The target was phosphoribosylformylglycinamidine synthase subunit PurS from Synechocystis sp.

Target sequence: MADSPVRPSMSHSYHCRIYVTLRPSVLDPAGTAVQSGLQQLGYDGVSQVRIGKYIELTLEAPDEATASQQLDTMCDQLLANTVIENYCFEITALEGAVTP

Starting antibody Fv, numbered sequentially along each chain: VH: EVQLVESGGGLVQPGGSLRLSCAASGFSFILDTMNWVRQAPGKGLEWVGEIRTKARGYTTHYAESVKGRFTISRDDSKNSLYLQMNSLKTEDTAVYYCAREINPHYRRVPPSEAEGPWGQGTTVTVSS VL: DIVMTQTPLSLSVTPGQPASISCKSSQSLEFFPGRYLLNWVLQKPGQSPQRLIYEASNRASGVPDRFSGSGSGTDFTLKISRVEAEDVGVYYCMQYLDLMTFGQGTKLEIK

Co-folded model of the target and the binder:
Amino acid sequence: MADSPVRPSMSHSYHCRIYVTLRPSVLDPAGTAVQSGLQQLGYDGVSQVRIGKYIELTLEAPDEATASQQLDTMCDQLLANTVIENYCFEITALEGAVTP
Amino acid sequence: EVQLVESGGGLVQPGGSLRLSCAASGFSFILDTMNWVRQAPGKGLEWVGEIRTKARGYTTHYAESVKGRFTISRDDSKNSLYLQMNSLKTEDTAVYYCAREINPHYRRVPPSEAEGPWGQGTTVTVSS
Amino acid sequence: DIVMTQTPLSLSVTPGQPASISCKSSQSLEFFPGRYLLNWVLQKPGQSPQRLIYEASNRASGVPDRFSGSGSGTDFTLKISRVEAEDVGVYYCMQYLDLMTFGQGTKLEIK
Repeated sequence: MADSPVRPSMSHSYHCRIYVTLRPSVLDPAGTAVQSGLQQLGYDGVSQVRIGKYIELTLEAPDEATASQQLDTMCDQLLANTVIENYCFEITALEGAVTP
Repeated sequence: EVQLVESGGGLVQPGGSLRLSCAASGFSFILDTMNWVRQAPGKGLEWVGEIRTKARGYTTHYAESVKGRFTISRDDSKNSLYLQMNSLKTEDTAVYYCAREINPHYRRVPPSEAEGPWGQGTTVTVSS
Repeated sequence: DIVMTQTPLSLSVTPGQPASISCKSSQSLEFFPGRYLLNWVLQKPGQSPQRLIYEASNRASGVPDRFSGSGSGTDFTLKISRVEAEDVGVYYCMQYLDLMTFGQGTKLEIK
């Protein structure tokens, strides 16, 4: 007497791209060093070099909303230092992922 | 479709208390900072306060005019936002709206997060 | 607090003609390179507000393409390419980079 088979919640795979940059007000010594290096190579028109991080990962979650919340939490807890950095992300469902 | 439905408004005397609710549907409520915004009769929109997401520890911030008197809370399991108003003053008379803030951490905003309607609001009248 | 200043505060437009509303913030609204946390909101007569534009230039779902937003830094513009009778109402810009603040509103009327 089963109405239909009860399937466990399926975990789906999401490809995540995370972009981390220093906040605009934060000094970027690595960016300044790159700017100086480029100017020494003759690129005198270069200014305001800013260096950030690009992170990719695969995340298993039951749906996209859950994946987004988990990714946002991981960014806040570890992937970005939110005192001095901002981040944004993209989530792409992989084969078999359920979109809410 | 995105819906926000405010309730709990009414007539109350100065010094009284009132609790407003906002029921949300049609979007990922857990992903958005939620705000209360009010509009006094004949006036523009005024921000009241915010409550951030679980990812941000549910932290709250308030306009100076309501700090210490109003408390915002949310229940993500019920997709609900609340405003507890204490020590009400006549200048708190307004239509109160709940409003969502698109999560700025999306590089590309999902379509359900991009929908534009606010709720219909709930009227609070504080008078003797 | 980030102060938002709208001009004009009132606008009377012949149907079919364009309209333009300016919004200036007291500090940059940039959150991430090229992204500005500035929305445009319309409140039609007797109705609640609704979002028209988010992040300065993106139309909310269901918003006609005659509405467009532009700008960067501290200077933002809402344009209506051809005003229709249903566009009457009060237009607010608002920022959400640091808490949330609104401009004074621009009342659009048909003449």

All structures and effects came from computing and comparing models of the interface, not from measurement.

## Mutant 1

The replacement was heavy Y106I, and the predicted hold on the target was far tighter. In CDR-H3, heavy Tyr106 had hydrogen-bonded to target Ser68 and rested against both Ser68 and Phe89. Isoleucine kept only the Phe89 contact, while heavy Ile30 gained a backbone hydrogen bond to target Gln69. A compact aliphatic side chain may have fitted between the target's helix and strand better than a bulky phenol. This mutant became the working design.

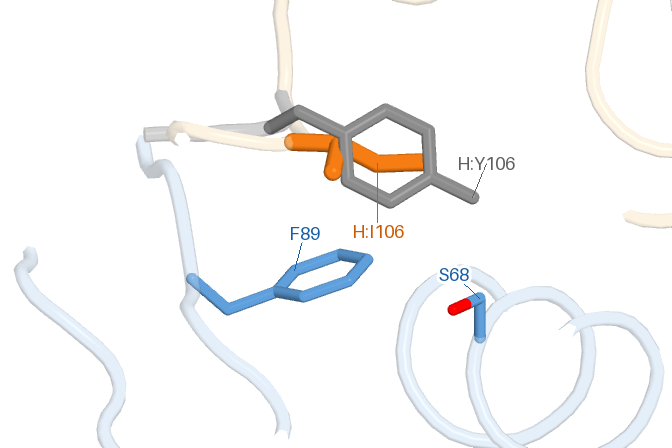
Heavy Y106I is shown with the old side chain in gray, the new one in orange, and target Ser68 and Phe89 in blue. Dashes in these pictures mark polar contacts in a single prediction; the text counts only contacts that most of the models share.

## Mutant 2

In the heavy I30F mutant, predicted recognition of the target was about equal to that of the working design. Phenylalanine at this CDR-H1 position lay against target Ala65 and Gln69, as isoleucine had, but the backbone hydrogen bond disappeared. Elsewhere, heavy Arg56 gained a salt bridge to target Asp76, and heavy Arg108 approached the like-charged target Arg17. Gains and losses may have cancelled, and the replacement was not kept.

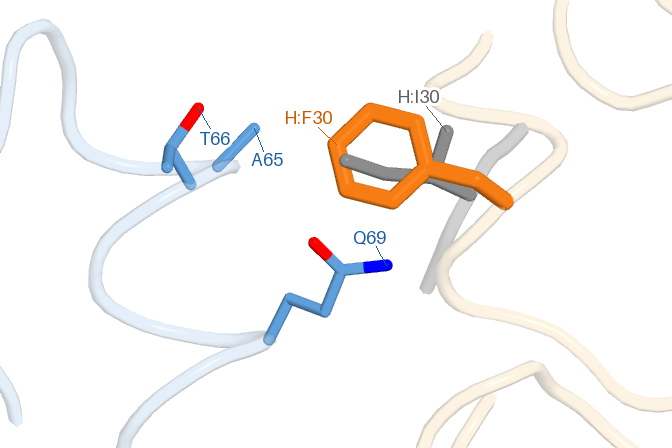
Heavy I30F is shown beside target Ala65, Thr66 and Gln69.

## Mutant 3

Next came heavy A55T + heavy R108N + light F32M, which helped modelled binding. In CDR-H2, heavy Thr55 retained alanine's contacts with target Asp72 and Thr73 and added a hydrogen bond to the latter. Heavy Asn108 met target Glu90, whereas the arginine had by then lacked any lasting contact. In CDR-L1, light Met32 covered target Tyr19, Asn86, Tyr87 and Cys88 as phenylalanine had, but missed Thr21. Smaller polar groups may have suited these heavy-chain sites, although no replacement could be credited individually. All three were carried forward.

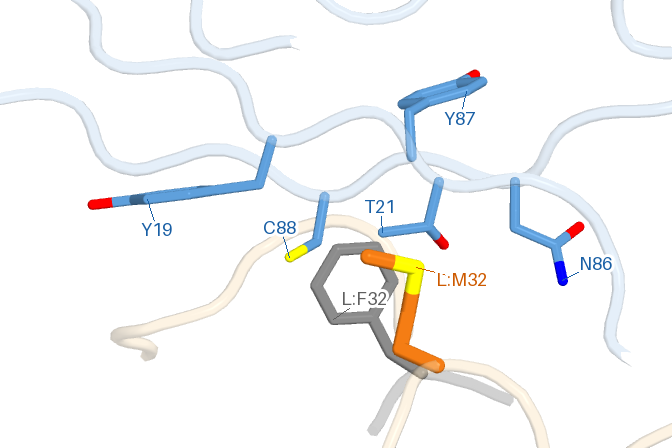
Light F32M is shown with target Tyr19, Thr21, Asn86, Tyr87 and Cys88.

## Mutant 4

The replacements were heavy A114L + light M100R, and the computed hold was neither tighter nor looser. Neither position, in CDR-H3 and CDR-L3 respectively, engaged the target consistently before or after, which probably explained the tolerance of extra bulk and charge. The working design was unchanged.

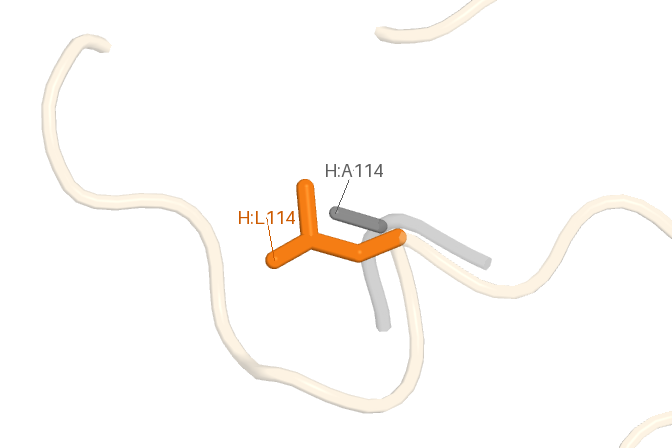
Heavy A114L is shown with no target residue close enough to draw.

## Mutant 5

With heavy E113V, modelled recognition roughly matched that of the working design. Neither glutamate nor valine made a stable target contact from this CDR-H3 position, so removing the charge apparently cost little. Glutamate was retained.

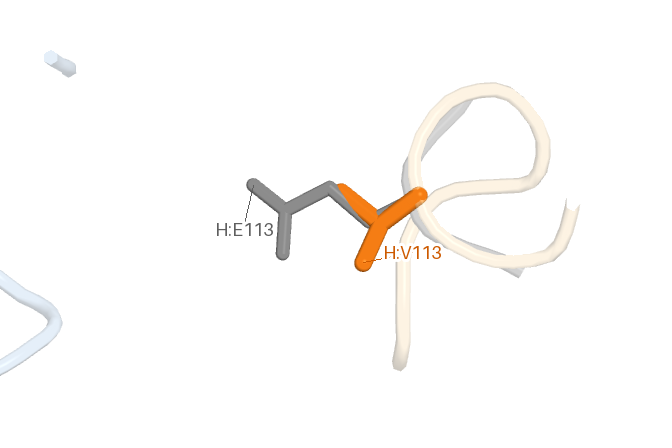
Heavy E113V is shown without any target residue in drawing range.

## Mutant 6

Heavy R56H followed and made little difference to predicted binding. In CDR-H2, heavy Arg56 had formed a salt bridge with target Asp72 and a hydrogen bond to Tyr87. The shorter histidine only grazed these residues and target Asp76. The contacts did not explain why this loss was tolerated. Arginine stayed in the working design.

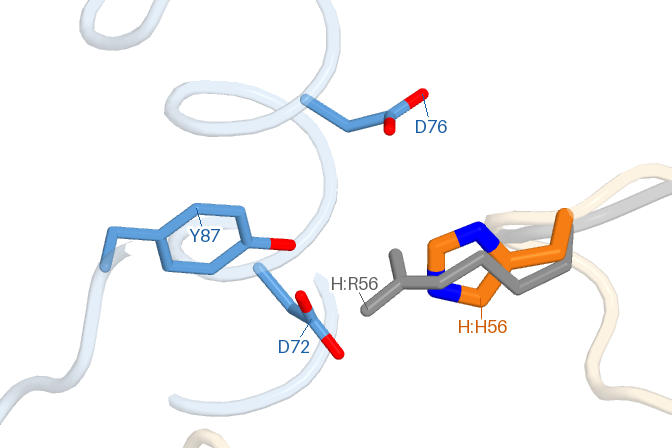
Heavy R56H is shown near target Asp72, Asp76 and Tyr87.

## Mutant 7

The replacements were heavy I30F + light R35I, and the predicted hold was tighter. Heavy Phe30 kept the contacts with target Ala65 and Gln69. In CDR-L1, light Arg35 had brushed target Cys88, whereas isoleucine had no persistent partner. Packing increased elsewhere: heavy Leu31, Ile106 and Arg107 reached target Ala65, Ser68 and Phe89, respectively, although heavy Arg107 lost its salt bridge to target Glu90.

Because heavy I30F alone had been neutral, the light-chain replacement may have let the loops settle more closely, but it was never tested separately and the background had changed. Both replacements entered the working design.

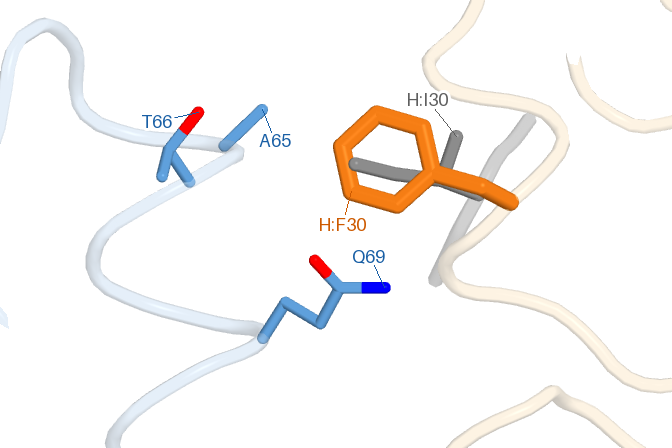
Heavy I30F is shown against target Ala65, Thr66 and Gln69.

## Mutant 8

In the heavy V109L mutant, computed recognition was slightly improved over the working design. Neither side chain at this CDR-H3 position stayed in touch with the target, but nearby heavy His105 gained packing against target Phe89. The small benefit was therefore probably indirect, perhaps acting through loop shape. Leucine was carried forward.

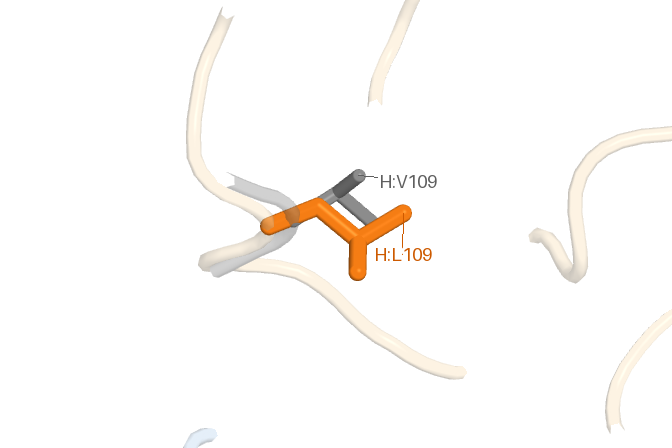
Heavy V109L is shown with no target residue near enough to include.

## Mutant 9

Next was light E30R, which left predicted binding essentially unchanged. Both glutamate and arginine lay against target Pro24, and neighbouring light Phe31 gained packing with target Asn86. Proline offers no charged partner, which may explain the indifference to charge reversal at this CDR-L1 site. The replacement was not adopted.

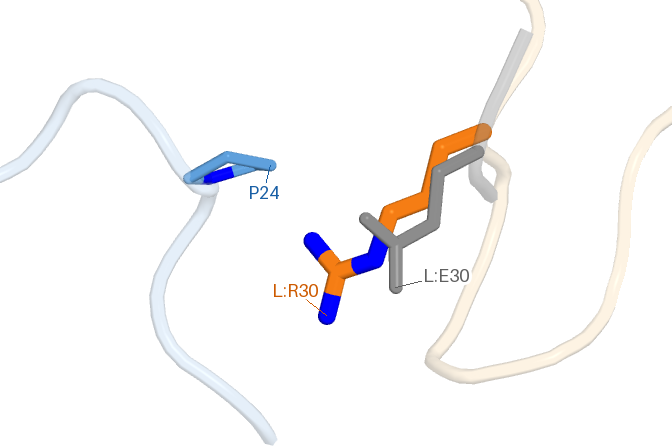
Light E30R is shown next to target Pro24.

## Mutant 10

The replacement was heavy T55A, and the modelled hold was about as tight as before. Threonine had touched target Asp72, Thr73 and Asp76 and hydrogen-bonded to Thr73, whereas alanine kept only the packing against Thr73. The salt bridge from heavy Arg56 to target Asp76 also gave way to simple contact. These polar interactions thus appeared dispensable in this background, though the working design kept threonine.

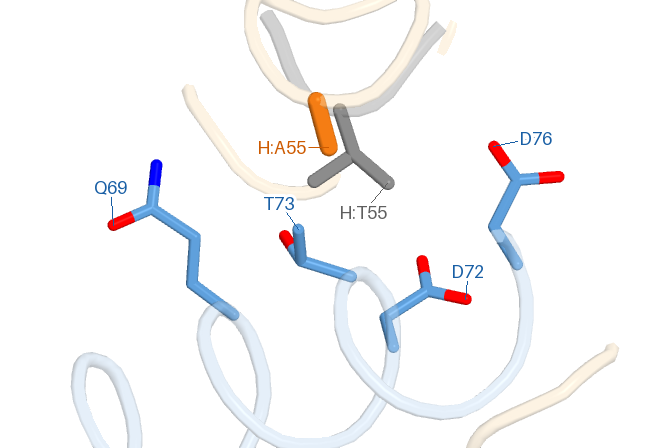
Heavy T55A is shown with target Gln69, Asp72, Thr73 and Asp76.

## Mutant 11

In the heavy T55S + heavy G116D mutant, predicted recognition was on a par with the working design. Serine preserved the hydrogen bond and packing with target Thr73 but lost threonine's contacts with Asp72 and Asp76. Heavy position 116, in CDR-H3, had no regular target partner as either residue. A new salt bridge between heavy Lys54 and target Asp3 may have offset the one lost between heavy Arg56 and target Asp76. Neither replacement was kept.

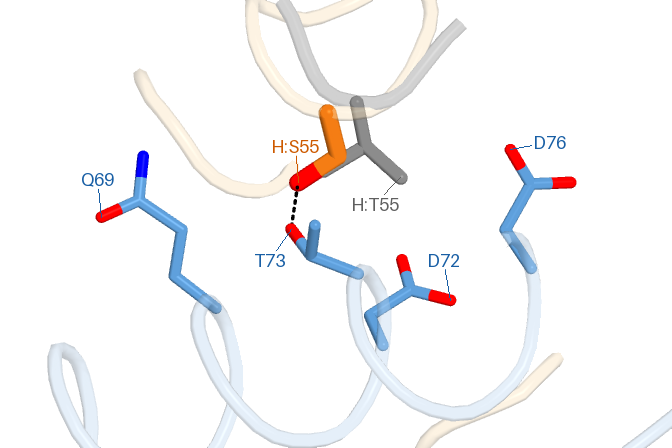
Heavy T55S is shown beside target Gln69, Asp72, Thr73 and Asp76.

## Mutant 12

Heavy F30I + heavy P110D + heavy A114Y came next and did not appreciably change computed binding. Heavy Ile30 still met target Gln69, but both it and heavy Leu31 lost touch with target Ala65. The two CDR-H3 positions made no sustained target contact before or after. Packing against target Ala65 therefore seemed inessential, and the working design stood.

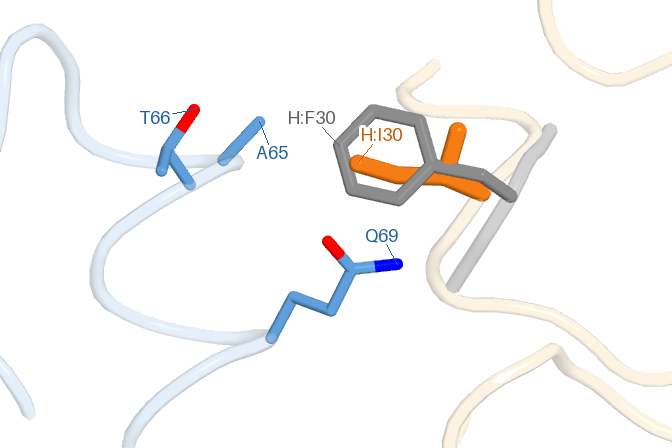
Heavy F30I is shown near target Ala65, Thr66 and Gln69.

## Mutant 13

The replacements were heavy R107G + light E30W + light M32F, and the predicted hold was looser. Heavy Gly107 kept the main-chain hydrogen bond with target Phe89 but lost arginine's packing against Cys88 and Phe89. Light Trp30 extended beyond target Pro24 to Thr21 and Arg23, while light Phe32 touched the same residues as methionine. Glycine may have removed useful packing and made CDR-H3 more flexible, but the larger light-chain side chains could also have contributed. The set was discarded.

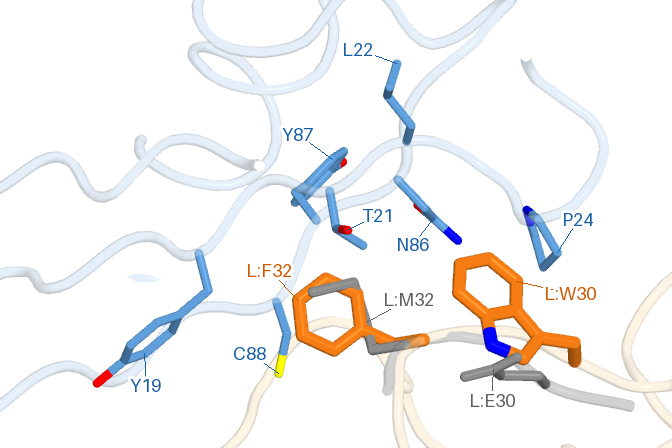
Light M32F and light E30W are shown with target Tyr19, Thr21, Leu22, Pro24, Asn86, Tyr87 and Cys88.

## Mutant 14

In the heavy T55R + heavy N103R + light F31L mutant, predicted recognition was far poorer than in the working design. Heavy Thr55 and Asn103 had hydrogen-bonded to target Thr73 and Asp72, respectively, and light Phe31 had made a backbone hydrogen bond to target Asn86. The mutant could not be placed reliably on the target, so its contacts were unknown. Two long arginines may have crowded the helix despite its complementary charge, but no replacement was isolated. None was retained.

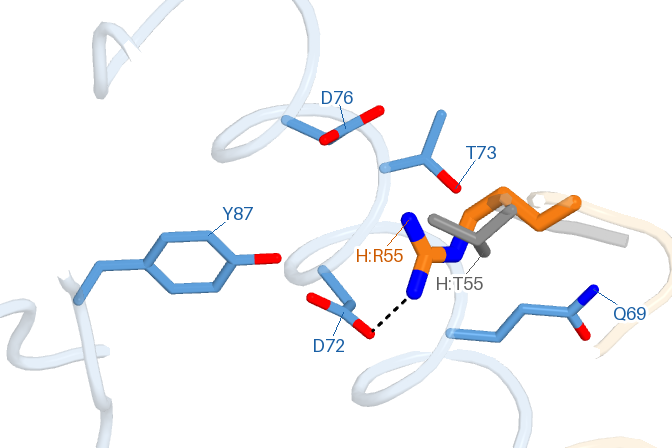
Heavy T55R is shown with target Gln69, Asp72, Thr73, Asp76 and Tyr87.

## Final design

Mutant 8 was the best overall, with a confidently modelled interface and far better predicted binding than the start. It carried heavy I30F + A55T + Y106I + R108N + V109L and light F32M + R35I.

Final sequence: VH: EVQLVESGGGLVQPGGSLRLSCAASGFSFFLDTMNWVRQAPGKGLEWVGEIRTKTRGYTTHYAESVKGRFTISRDDSKNSLYLQMNSLKTEDTAVYYCAREINPHIRNLPPSEAEGPWGQGTTVTVSS VL: DIVMTQTPLSLSVTPGQPASISCKSSQSLEFMPGIYLLNWVLQKPGQSPQRLIYEASNRASGVPDRFSGSGSGTDFTLKISRVEAEDVGVYYCMQYLDLMTFGQGTKLEIK

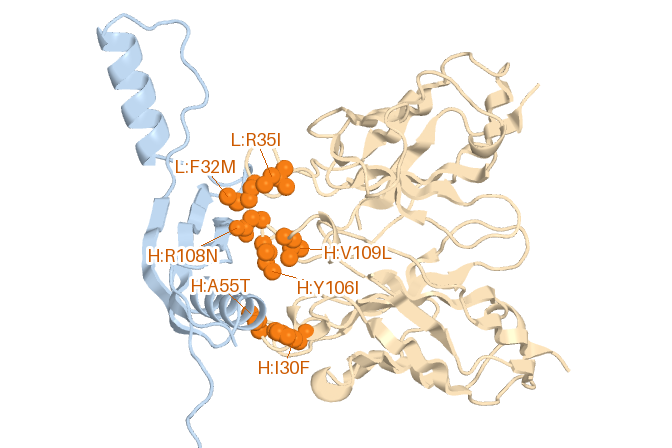
The final complex is shown with the target in pale blue, the binder in pale orange, and side chains that differ from the start as orange spheres.

The predictions favored a binder spanning the target's Asn86 to Ile91 strand and the adjacent helix. Along the strand, heavy His105 and Arg107 made main-chain hydrogen bonds with target Phe89 and added side-chain packing, flanked by polar heavy Asn108 and hydrophobic light Met32. The clearest single preference was for compact, aliphatic isoleucine over tyrosine at heavy 106, with a slight one for leucine at heavy 109.

Against the helix, the favored design placed hydrophobic residues at heavy 30 and 31, a small residue at heavy 55, and a hydrogen-bonding asparagine at heavy 103. Charge mattered little at heavy 56, heavy 113 or light 30. On the evidence of combined replacements only, the predictions argued against glycine at heavy 107 alongside aromatics at light 30 and 32, and most strongly against arginines at heavy 55 and 103 alongside leucine at light 31.